Reading a nanobody interface swap by swap

A phenylalanine sits on a strand near the start of the target, a putative Se/S carrier protein-like domain-containing protein from Chloroflexota. Lysines, arginines and greasy side chains share the surface around it. Every structure and outcome here is computed, with no measured affinity behind it.

Target: MAKTFSVLLFHTSSHAIRAEKLLEEKGTACKLIPVPRHLSSDCGVCVRVRRQDRDKAEKLLEGAGVEVVEVHDL

Starting nanobody: QVQLQESGGGLVQAGGSLRLSCAVSGISISLLDMYWYRQAPGKQRELVAIIDSDGNIAYADSAKGRFTISRDNTKNTVYLQMDNLKPEDTAVYYCNAVRGLLSYWGQGTQVTVSS

Predicted structure:
């Protein structure tokens, strides 16, 4: 099953903003986006990466102490 | 102001095709991540397809092989070509545009697939 993107969910918008900046600094393509409608009924922000970068992004954020709450492939 | 207008919905027999359009005004679609969602009566709104500002495309499993998202920057319009339609595809289809943290929605267009 081929997926194109992964979205990383965080506890707060501050976590998401920090994650986006860290990934950008480390050269991992990402975007800060509103949480896609089908994943949550509440407003919020998350970080989207390419599916191929999912594992790398998670490891970078874990190493920097930025906890990822959920990961969804799109 | 940014506005999205869906069109192209209607009644079609199973096995048929429709092309939905989402005309965008107020901003170039080249700056936007564009989504198609659909919502059947009594169900939650579900993702159908994505085309991001760089042209990367993703489909929900239910859409793969039957639906094609595309865009025409000169008409500032995003399309959803829907082939081999099934009664289960009956829904209101919405386009959604995202720029940074801003999100814009169209009013939706009804697609009804009869057996």
């Amino acid at each position: 099953m081929a997926k194109t993107f992964s979205v990383l969910l965080f506890h707060t918008s501050s976590h998401a903003i920090r994650a986006e900046k860290l990934l950008e600094e480390k050269g991992t393509a990402c975007k800060l986006i509103p949480v896609p409608r089908h994943l949550s009924s509440d407003c919020g922000v998350c970080v989207r990466v390419r599916r191929q970068d999912r594992d790398k992004a998670e490891k970078l954020l874990e190493g920097a102490g930025v906890e990822v709450v959920e990961v969804h492939d799109l | 102001q940014v506005q999205l207008q869906e069109s192209g919905g209607g009644l079609v027999q199973a096995g048929g095709s429709l092309r939905l359009s989402c005309a965008v005004s107020g901003i170039s679609i080249s700056l936007l991540d564009m989504y198609w969602y659909r919502q059947a009566p009594g169900k939650q709104r579900e993702l159908v397809a994505i085309i991001d500002s760089d042209g990367n495309i993703a489909y929900a499993d239910s859409a793969k092989g039957r639906f094609t998202i595309s865009r025409d920057n000169t008409k500032n319009t995003v399309y959803l070509q829907m082939d081999n339609l099934k009664p289960e595809d009956t829904a209101v289809y919405y386009c959604n545009a995202v720029r940074g943290l801003l999100s814009y929605w169209g009013q939706g267009t009804q697609v009804t697939v009869s057996s």

Numbering runs sequentially along each chain, without an antibody scheme. Every swap is in the nanobody, and each step is compared with the current lead, initially the starting design.

Step 1. In CDR3, L101 packs against target L32, I33 and V45, while S103 grazes target P34. What does L101V/S103A do?

Prediction: The variant ranks worse and is set aside. It has no reliable pose. Valine may be too short for this hydrophobic patch, though the swaps are not separated.

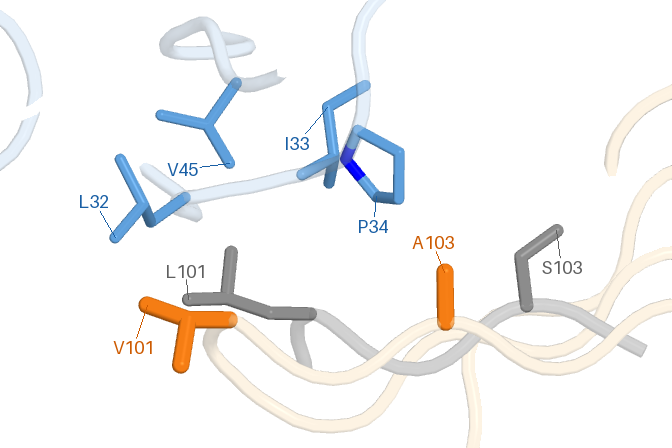
L101V/S103A beside target L32, I33, P34 and V45, with old side chains gray, new ones orange and target residues blue. The close-ups each come from a single predicted structure, whose polar contacts are dashed; the text counts only contacts that most of the models share.

Step 2. D52 in CDR2 rests on target F5 and forms a salt bridge with target R48, and V98 in CDR3 contacts target P34. How does D52E/V98I fare?

Prediction: The calculation favors it, and it becomes the current lead. E52 leaves F5 but bridges both target K31 and R48, while I98 stays on P34. Nanobody Y35 gains a hydrogen bond to R48, nanobody D33 loses its bridge there, and nanobody Y37 lets go of target R37. Either swap could supply the gain.

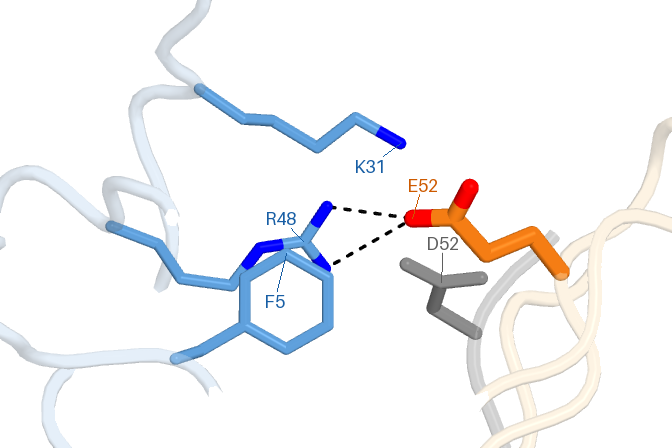
D52E with target F5, K31 and R48.

Step 3. Y59 in CDR2 only brushes target T4, and S103 now leans on target P34. What follows from Y59P/S103G?

Prediction: The ranking is essentially unchanged, so the current lead stays. P59 still brushes T4, G103 loosens from P34, and nanobody L47 gains a backbone hydrogen bond with target L74. Neither original side chain appears essential.

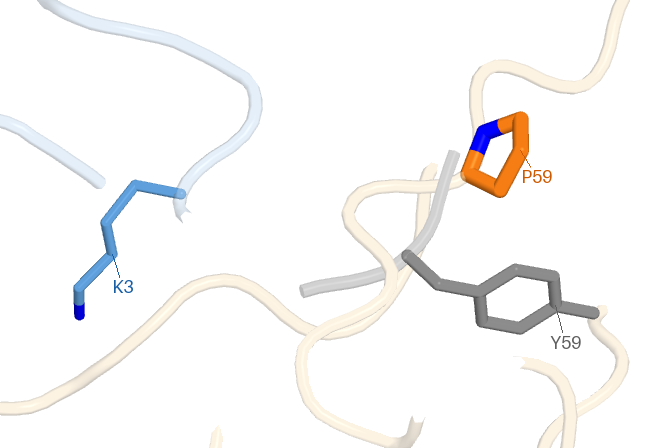
Y59P near target K3.

Step 4. Y35 in CDR1 hydrogen-bonds to target R48, and G100 in CDR3 skims target L32 and P34. What about Y35H/G100S?

Prediction: The pair is strongly disfavored, with no dependable pose. Histidine may not reach R48, or the loop may need glycine's flexibility.

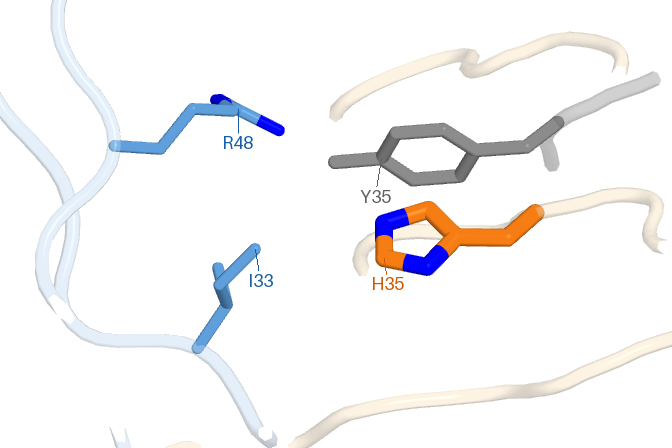
Y35H with target I33 and R48.

Step 5. I50 in CDR2 lies against target F5, and L101 against target L32 and V45. Where does I50V/L101V rank?

Prediction: It ranks far worse, and its placement is uncertain. Each swap removes a carbon from a hydrophobic contact, plausibly loosening the fit.

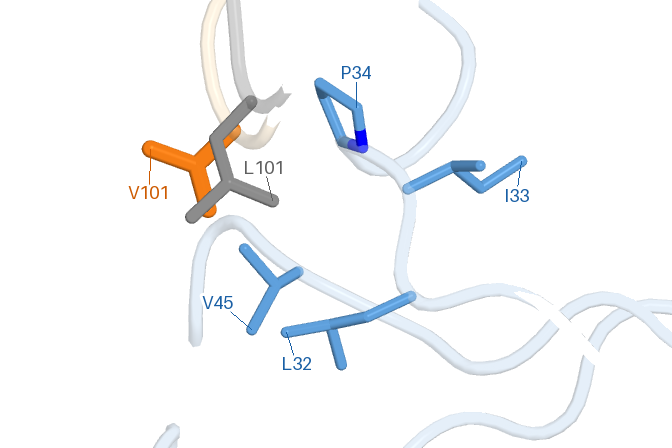
L101V with target L32, I33, P34 and V45.

Step 6. N56 in CDR2 has no lasting target contact in the current lead, and G100 lightly touches target L32 and P34. What is the effect of N56Q/G100P?

Prediction: Much weaker binding is predicted, without a trustworthy pose. Lost contacts explain little here. Proline may distort CDR3, but glutamine could also contribute.

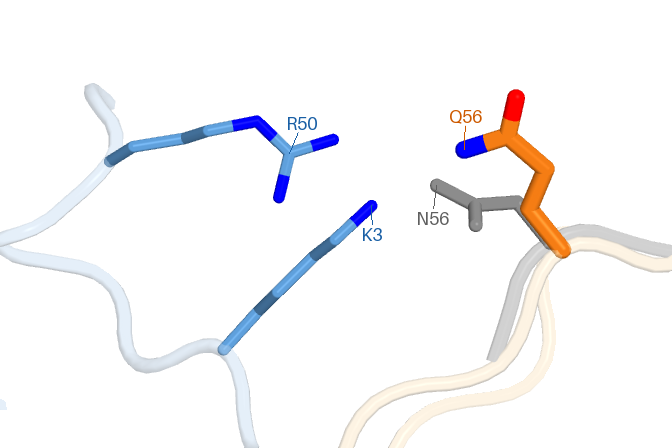
N56Q, laid onto the earlier pose, with target K3 and R50.

Step 7. L101 packs against target L32 and V45. What does L101P do alone?

Prediction: It is predicted to destabilize the complex greatly, and no clear pose emerges. Proline lacks leucine's reach and constrains the backbone, and either could unseat the loop.

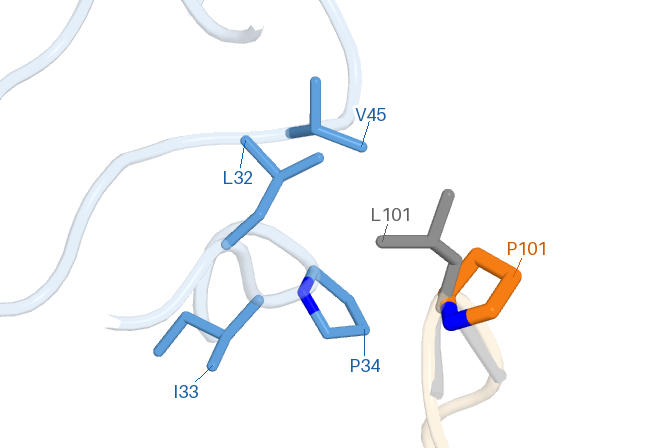
L101P, laid onto the earlier pose, with target L32, I33, P34 and V45.

Step 8. I29 in CDR1 makes no steady target contact, while E52 bridges target K31 and R48. How does I29V/E52D compare?

Prediction: It ranks better and becomes the current lead, carrying I29V/V98I relative to the start. The pose shifts, and D52 again meets target F5 and R48. Nanobody D33 regains R48 and nanobody Y37 regains target R37, while Y35 loses its hydrogen bond. V29 still makes no steady contact, so the shorter acid may be responsible, though an indirect effect of valine remains possible.

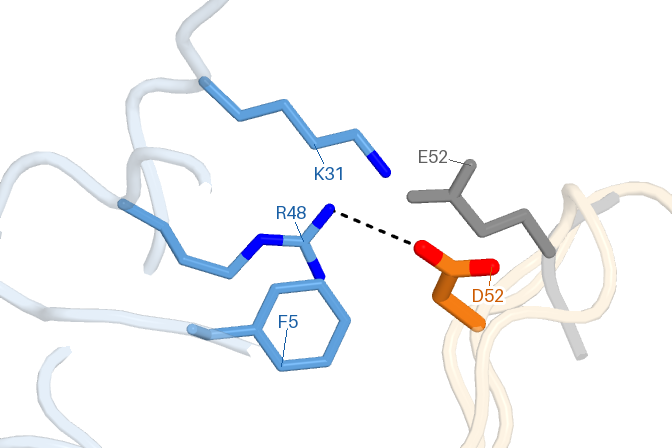
E52D with target F5, K31 and R48.

Step 9. D33 in CDR1 forms salt bridges with target K31 and R48. What happens with D33Q?

Prediction: This single swap ranks far worse and yields no reliable pose. Glutamine can hydrogen-bond but is longer and neutral, suggesting that these two basic residues want a compact negative partner.

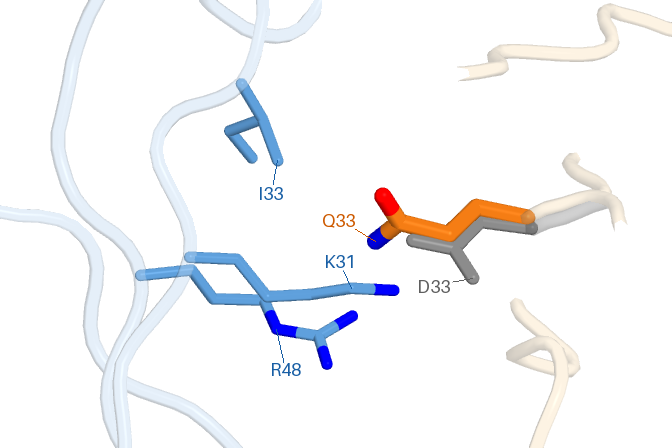
D33Q, laid onto the earlier pose, with target K31, I33 and R48.

Step 10. Y35 now just grazes target I33, and N56 rests on target F5. How does Y35M/N56R fare?

Prediction: The calculation strongly disfavors it and settles on no convincing pose. Arginine would bring positive charge near target R48 and R50, a plausible penalty, but losing the tyrosine ring may matter too.

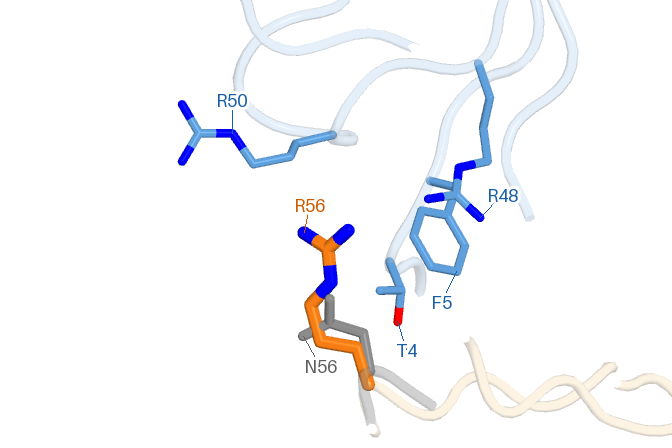
N56R, laid onto the earlier pose, with target T4, F5, R48 and R50.

Step 11. D52 contacts target F5 and R48, and the backbone of I57 in CDR2 hydrogen-bonds to target T4. What does D52G/I57D do?

Prediction: It is predicted to weaken binding sharply, leaving the pose unresolved. Glycine gives up both packing and charge, and an acid at 57 apparently cannot compensate.

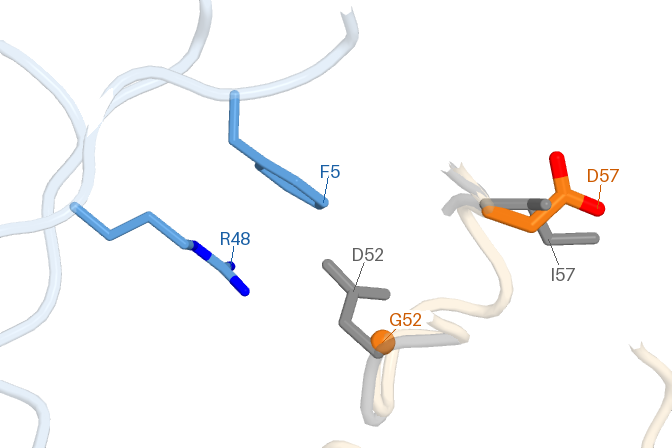
D52G/I57D, laid onto the earlier pose, with target F5 and R48.

Step 12. With D52 on target F5 and R48, and I57 bonded to target T4, what about D52S/I57D?

Prediction: This also ranks far worse. The nanobody adopts a different pose, with S52 brushing target S13, S14 and I17 and the D57 backbone bonded to target K21. Losing the R48 salt bridge may release the original site, although I57D is common to both attempts.

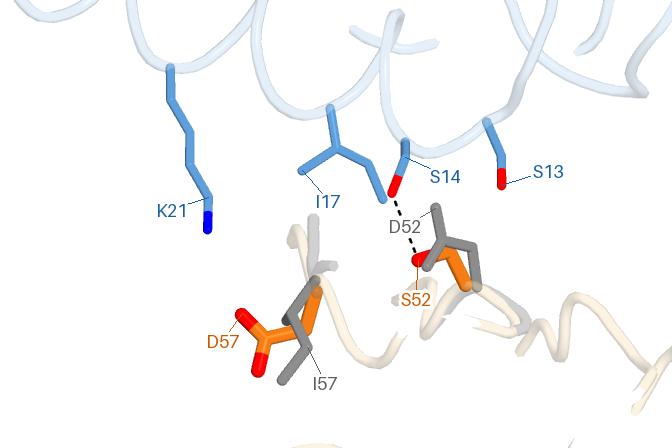
D52S/I57D, with the old binder laid onto the new pose, beside target S13, S14, I17 and K21.

Step 13. N56 presents a polar amide to target F5. What is the effect of N56I?

Prediction: The nanobody is predicted to bind much more tightly, and the swap joins the current lead. I56 packs on both F5 and target R50. A hydrophobic side chain probably suits the aromatic ring and the arginine's hydrocarbon stem better than an amide does.

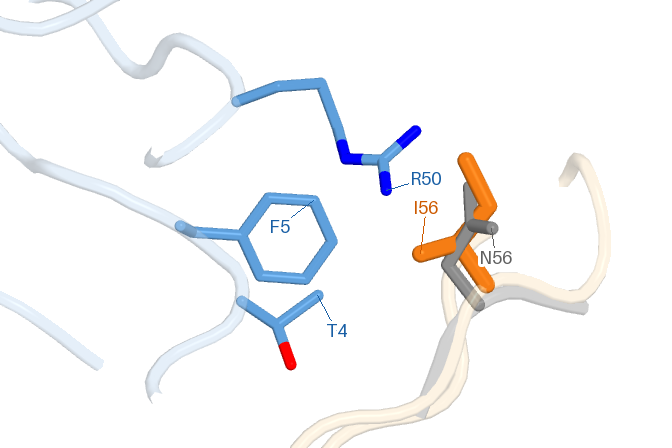
N56I with target T4, F5 and R50.

Step 14. D52 touches target F5 and pairs with target R48, while I98 sits on target P34. Where does D52L/I98M rank?

Prediction: It ranks far worse, with no dependable pose. Leucine could cover F5 but cannot form the salt bridge, again suggesting a need for an acid. Methionine's share is unknown.

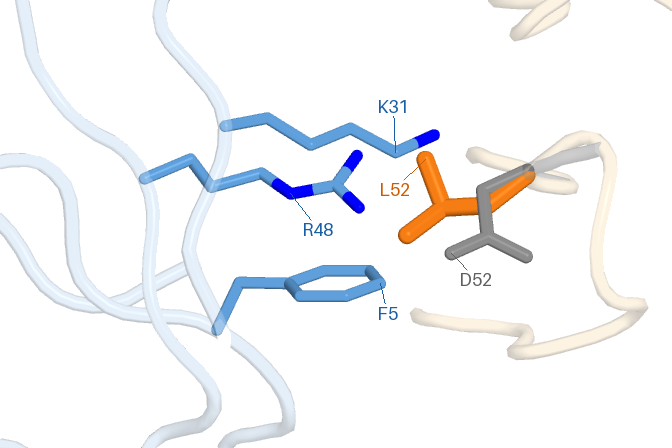
D52L, laid onto the earlier pose, with target F5, K31 and R48.

Step 15. G100 skims target L32, I33 and P34, and L101 packs on target L32, I33 and V45. What follows from G100L/L101I?

Prediction: The pair is heavily disfavored. L100 still only skims the same residues, and I101 keeps L32 and V45 but loses I33. Branching next to the backbone may fit poorly at 101, or bulk at 100 may strain the loop.

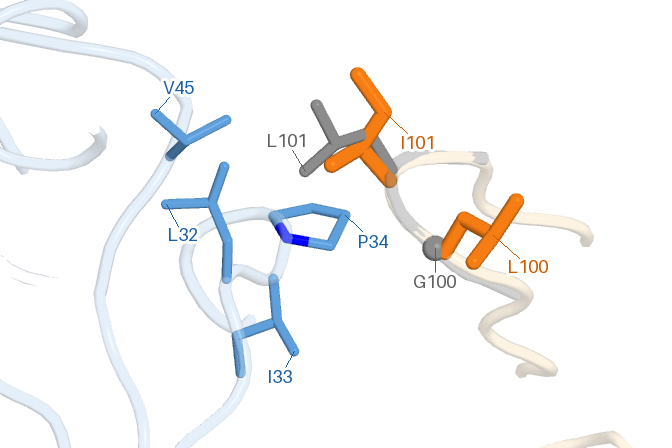
G100L/L101I with target L32, I33, P34 and V45.

Step 16. I57 bonds to target T4 through its backbone, and L101 covers target L32, I33 and V45. How does I57T/L101M compare?

Prediction: A large loss of complex stability is predicted. Yet T57 keeps the hydrogen bond, and M101 keeps leucine's partners and adds target P34. The contacts do not explain this result.

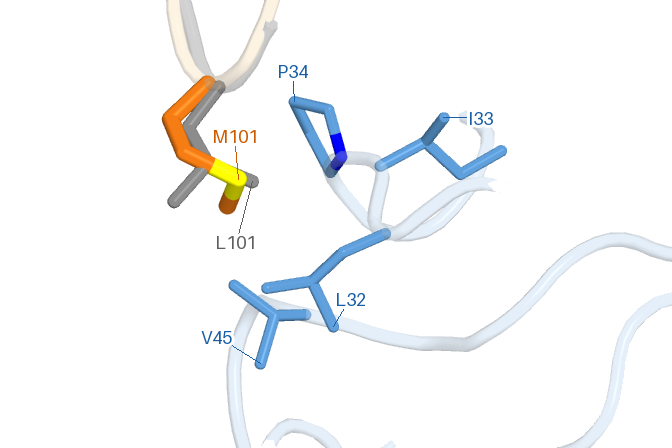
L101M with target L32, I33, P34 and V45.

Step 17. Nanobody L31 in CDR1 has no steady partner, while I56 packs on target F5 and R50. What does L31I/I56L do?

Prediction: It ranks about level, and the current lead is kept. I31 has no steady partner either, and L56 retains F5 and R50, though nanobody A58 slips off target T4. Position 56 seems to accept either hydrophobic shape.

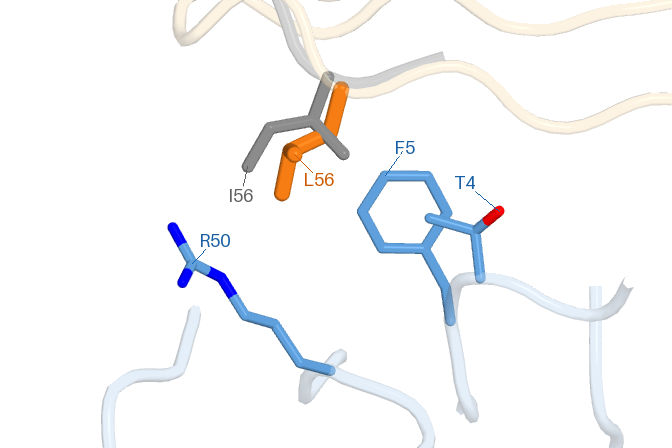
I56L with target T4, F5 and R50.

Step 18. I56 lies on target F5 and R50, and the I57 backbone binds target T4. What about I56T/I57N?

Prediction: Binding is predicted to be much weaker, and the pose is uncertain. Small, polar threonine likely covers F5 less well, though asparagine at 57 may share the blame.

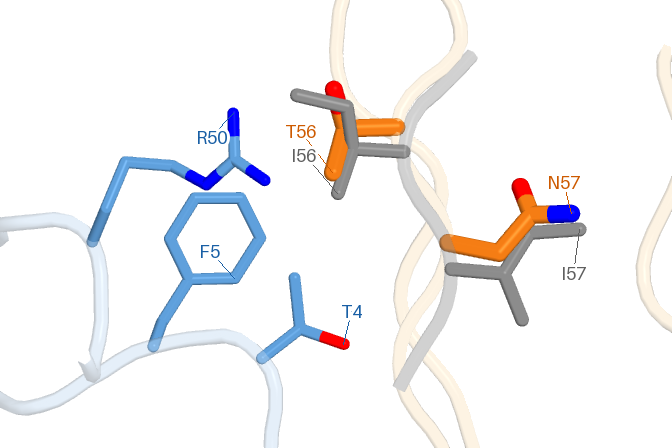
I56T/I57N with target T4, F5 and R50.

Step 19. D33 pairs with target K31 and R48, and L101 contacts target L32, I33 and V45. How does D33S/L101H fare?

Prediction: It ranks far worse, with no reliable pose. Serine removes the charge and histidine puts a polar ring on a greasy patch, so either could account for the drop.

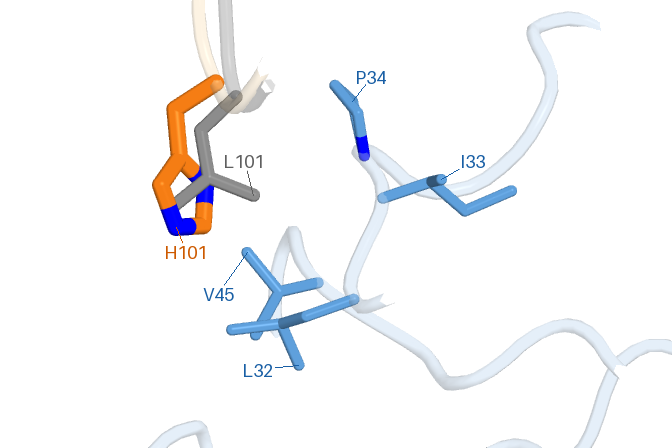
L101H, laid onto the earlier pose, with target L32, I33, P34 and V45.

The best design overall comes from step 13 and carries I29V/N56I/V98I. It ranks far better than the start, and its interface is modelled with confidence.

Final nanobody: QVQLQESGGGLVQAGGSLRLSCAVSGISVSLLDMYWYRQAPGKQRELVAIIDSDGIIAYADSAKGRFTISRDNTKNTVYLQMDNLKPEDTAVYYCNAIRGLLSYWGQGTQVTVSS

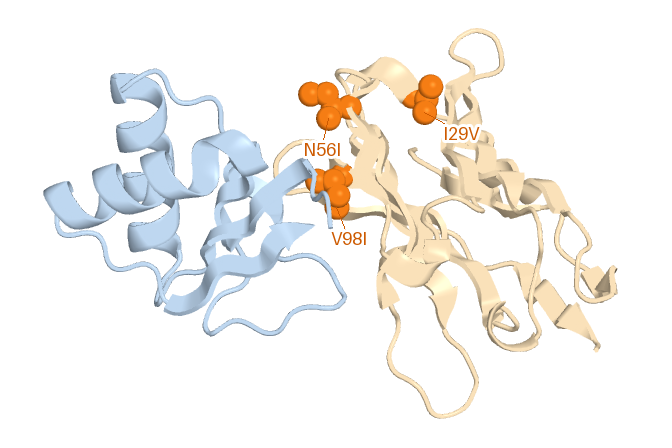
The whole final complex, with the target pale blue, the nanobody pale orange and side chains that differ from the start as orange spheres.

For this target, the predictions favor hydrophobic cover over its F5, from nanobody I50, A58 and especially isoleucine or leucine at 56, which also reaches target R50. They favor acids facing target K31 and R48, with aspartate at both 33 and 52 in the best design. In CDR3 they favor leucine at 101 against target L32, I33 and V45, with I98 on target P34. Around this core, the nanobody's I57 backbone bonds to target T4, and its framework Y37 and D61 engage target R37 and K3, respectively.

The calculations argue against removing either acid or replacing L101, even with another hydrophobic residue. Changes to Y35, I50 or G100, and polar side chains at 57, also appear only in disfavored variants, but always beside a second swap, so those warnings are less certain.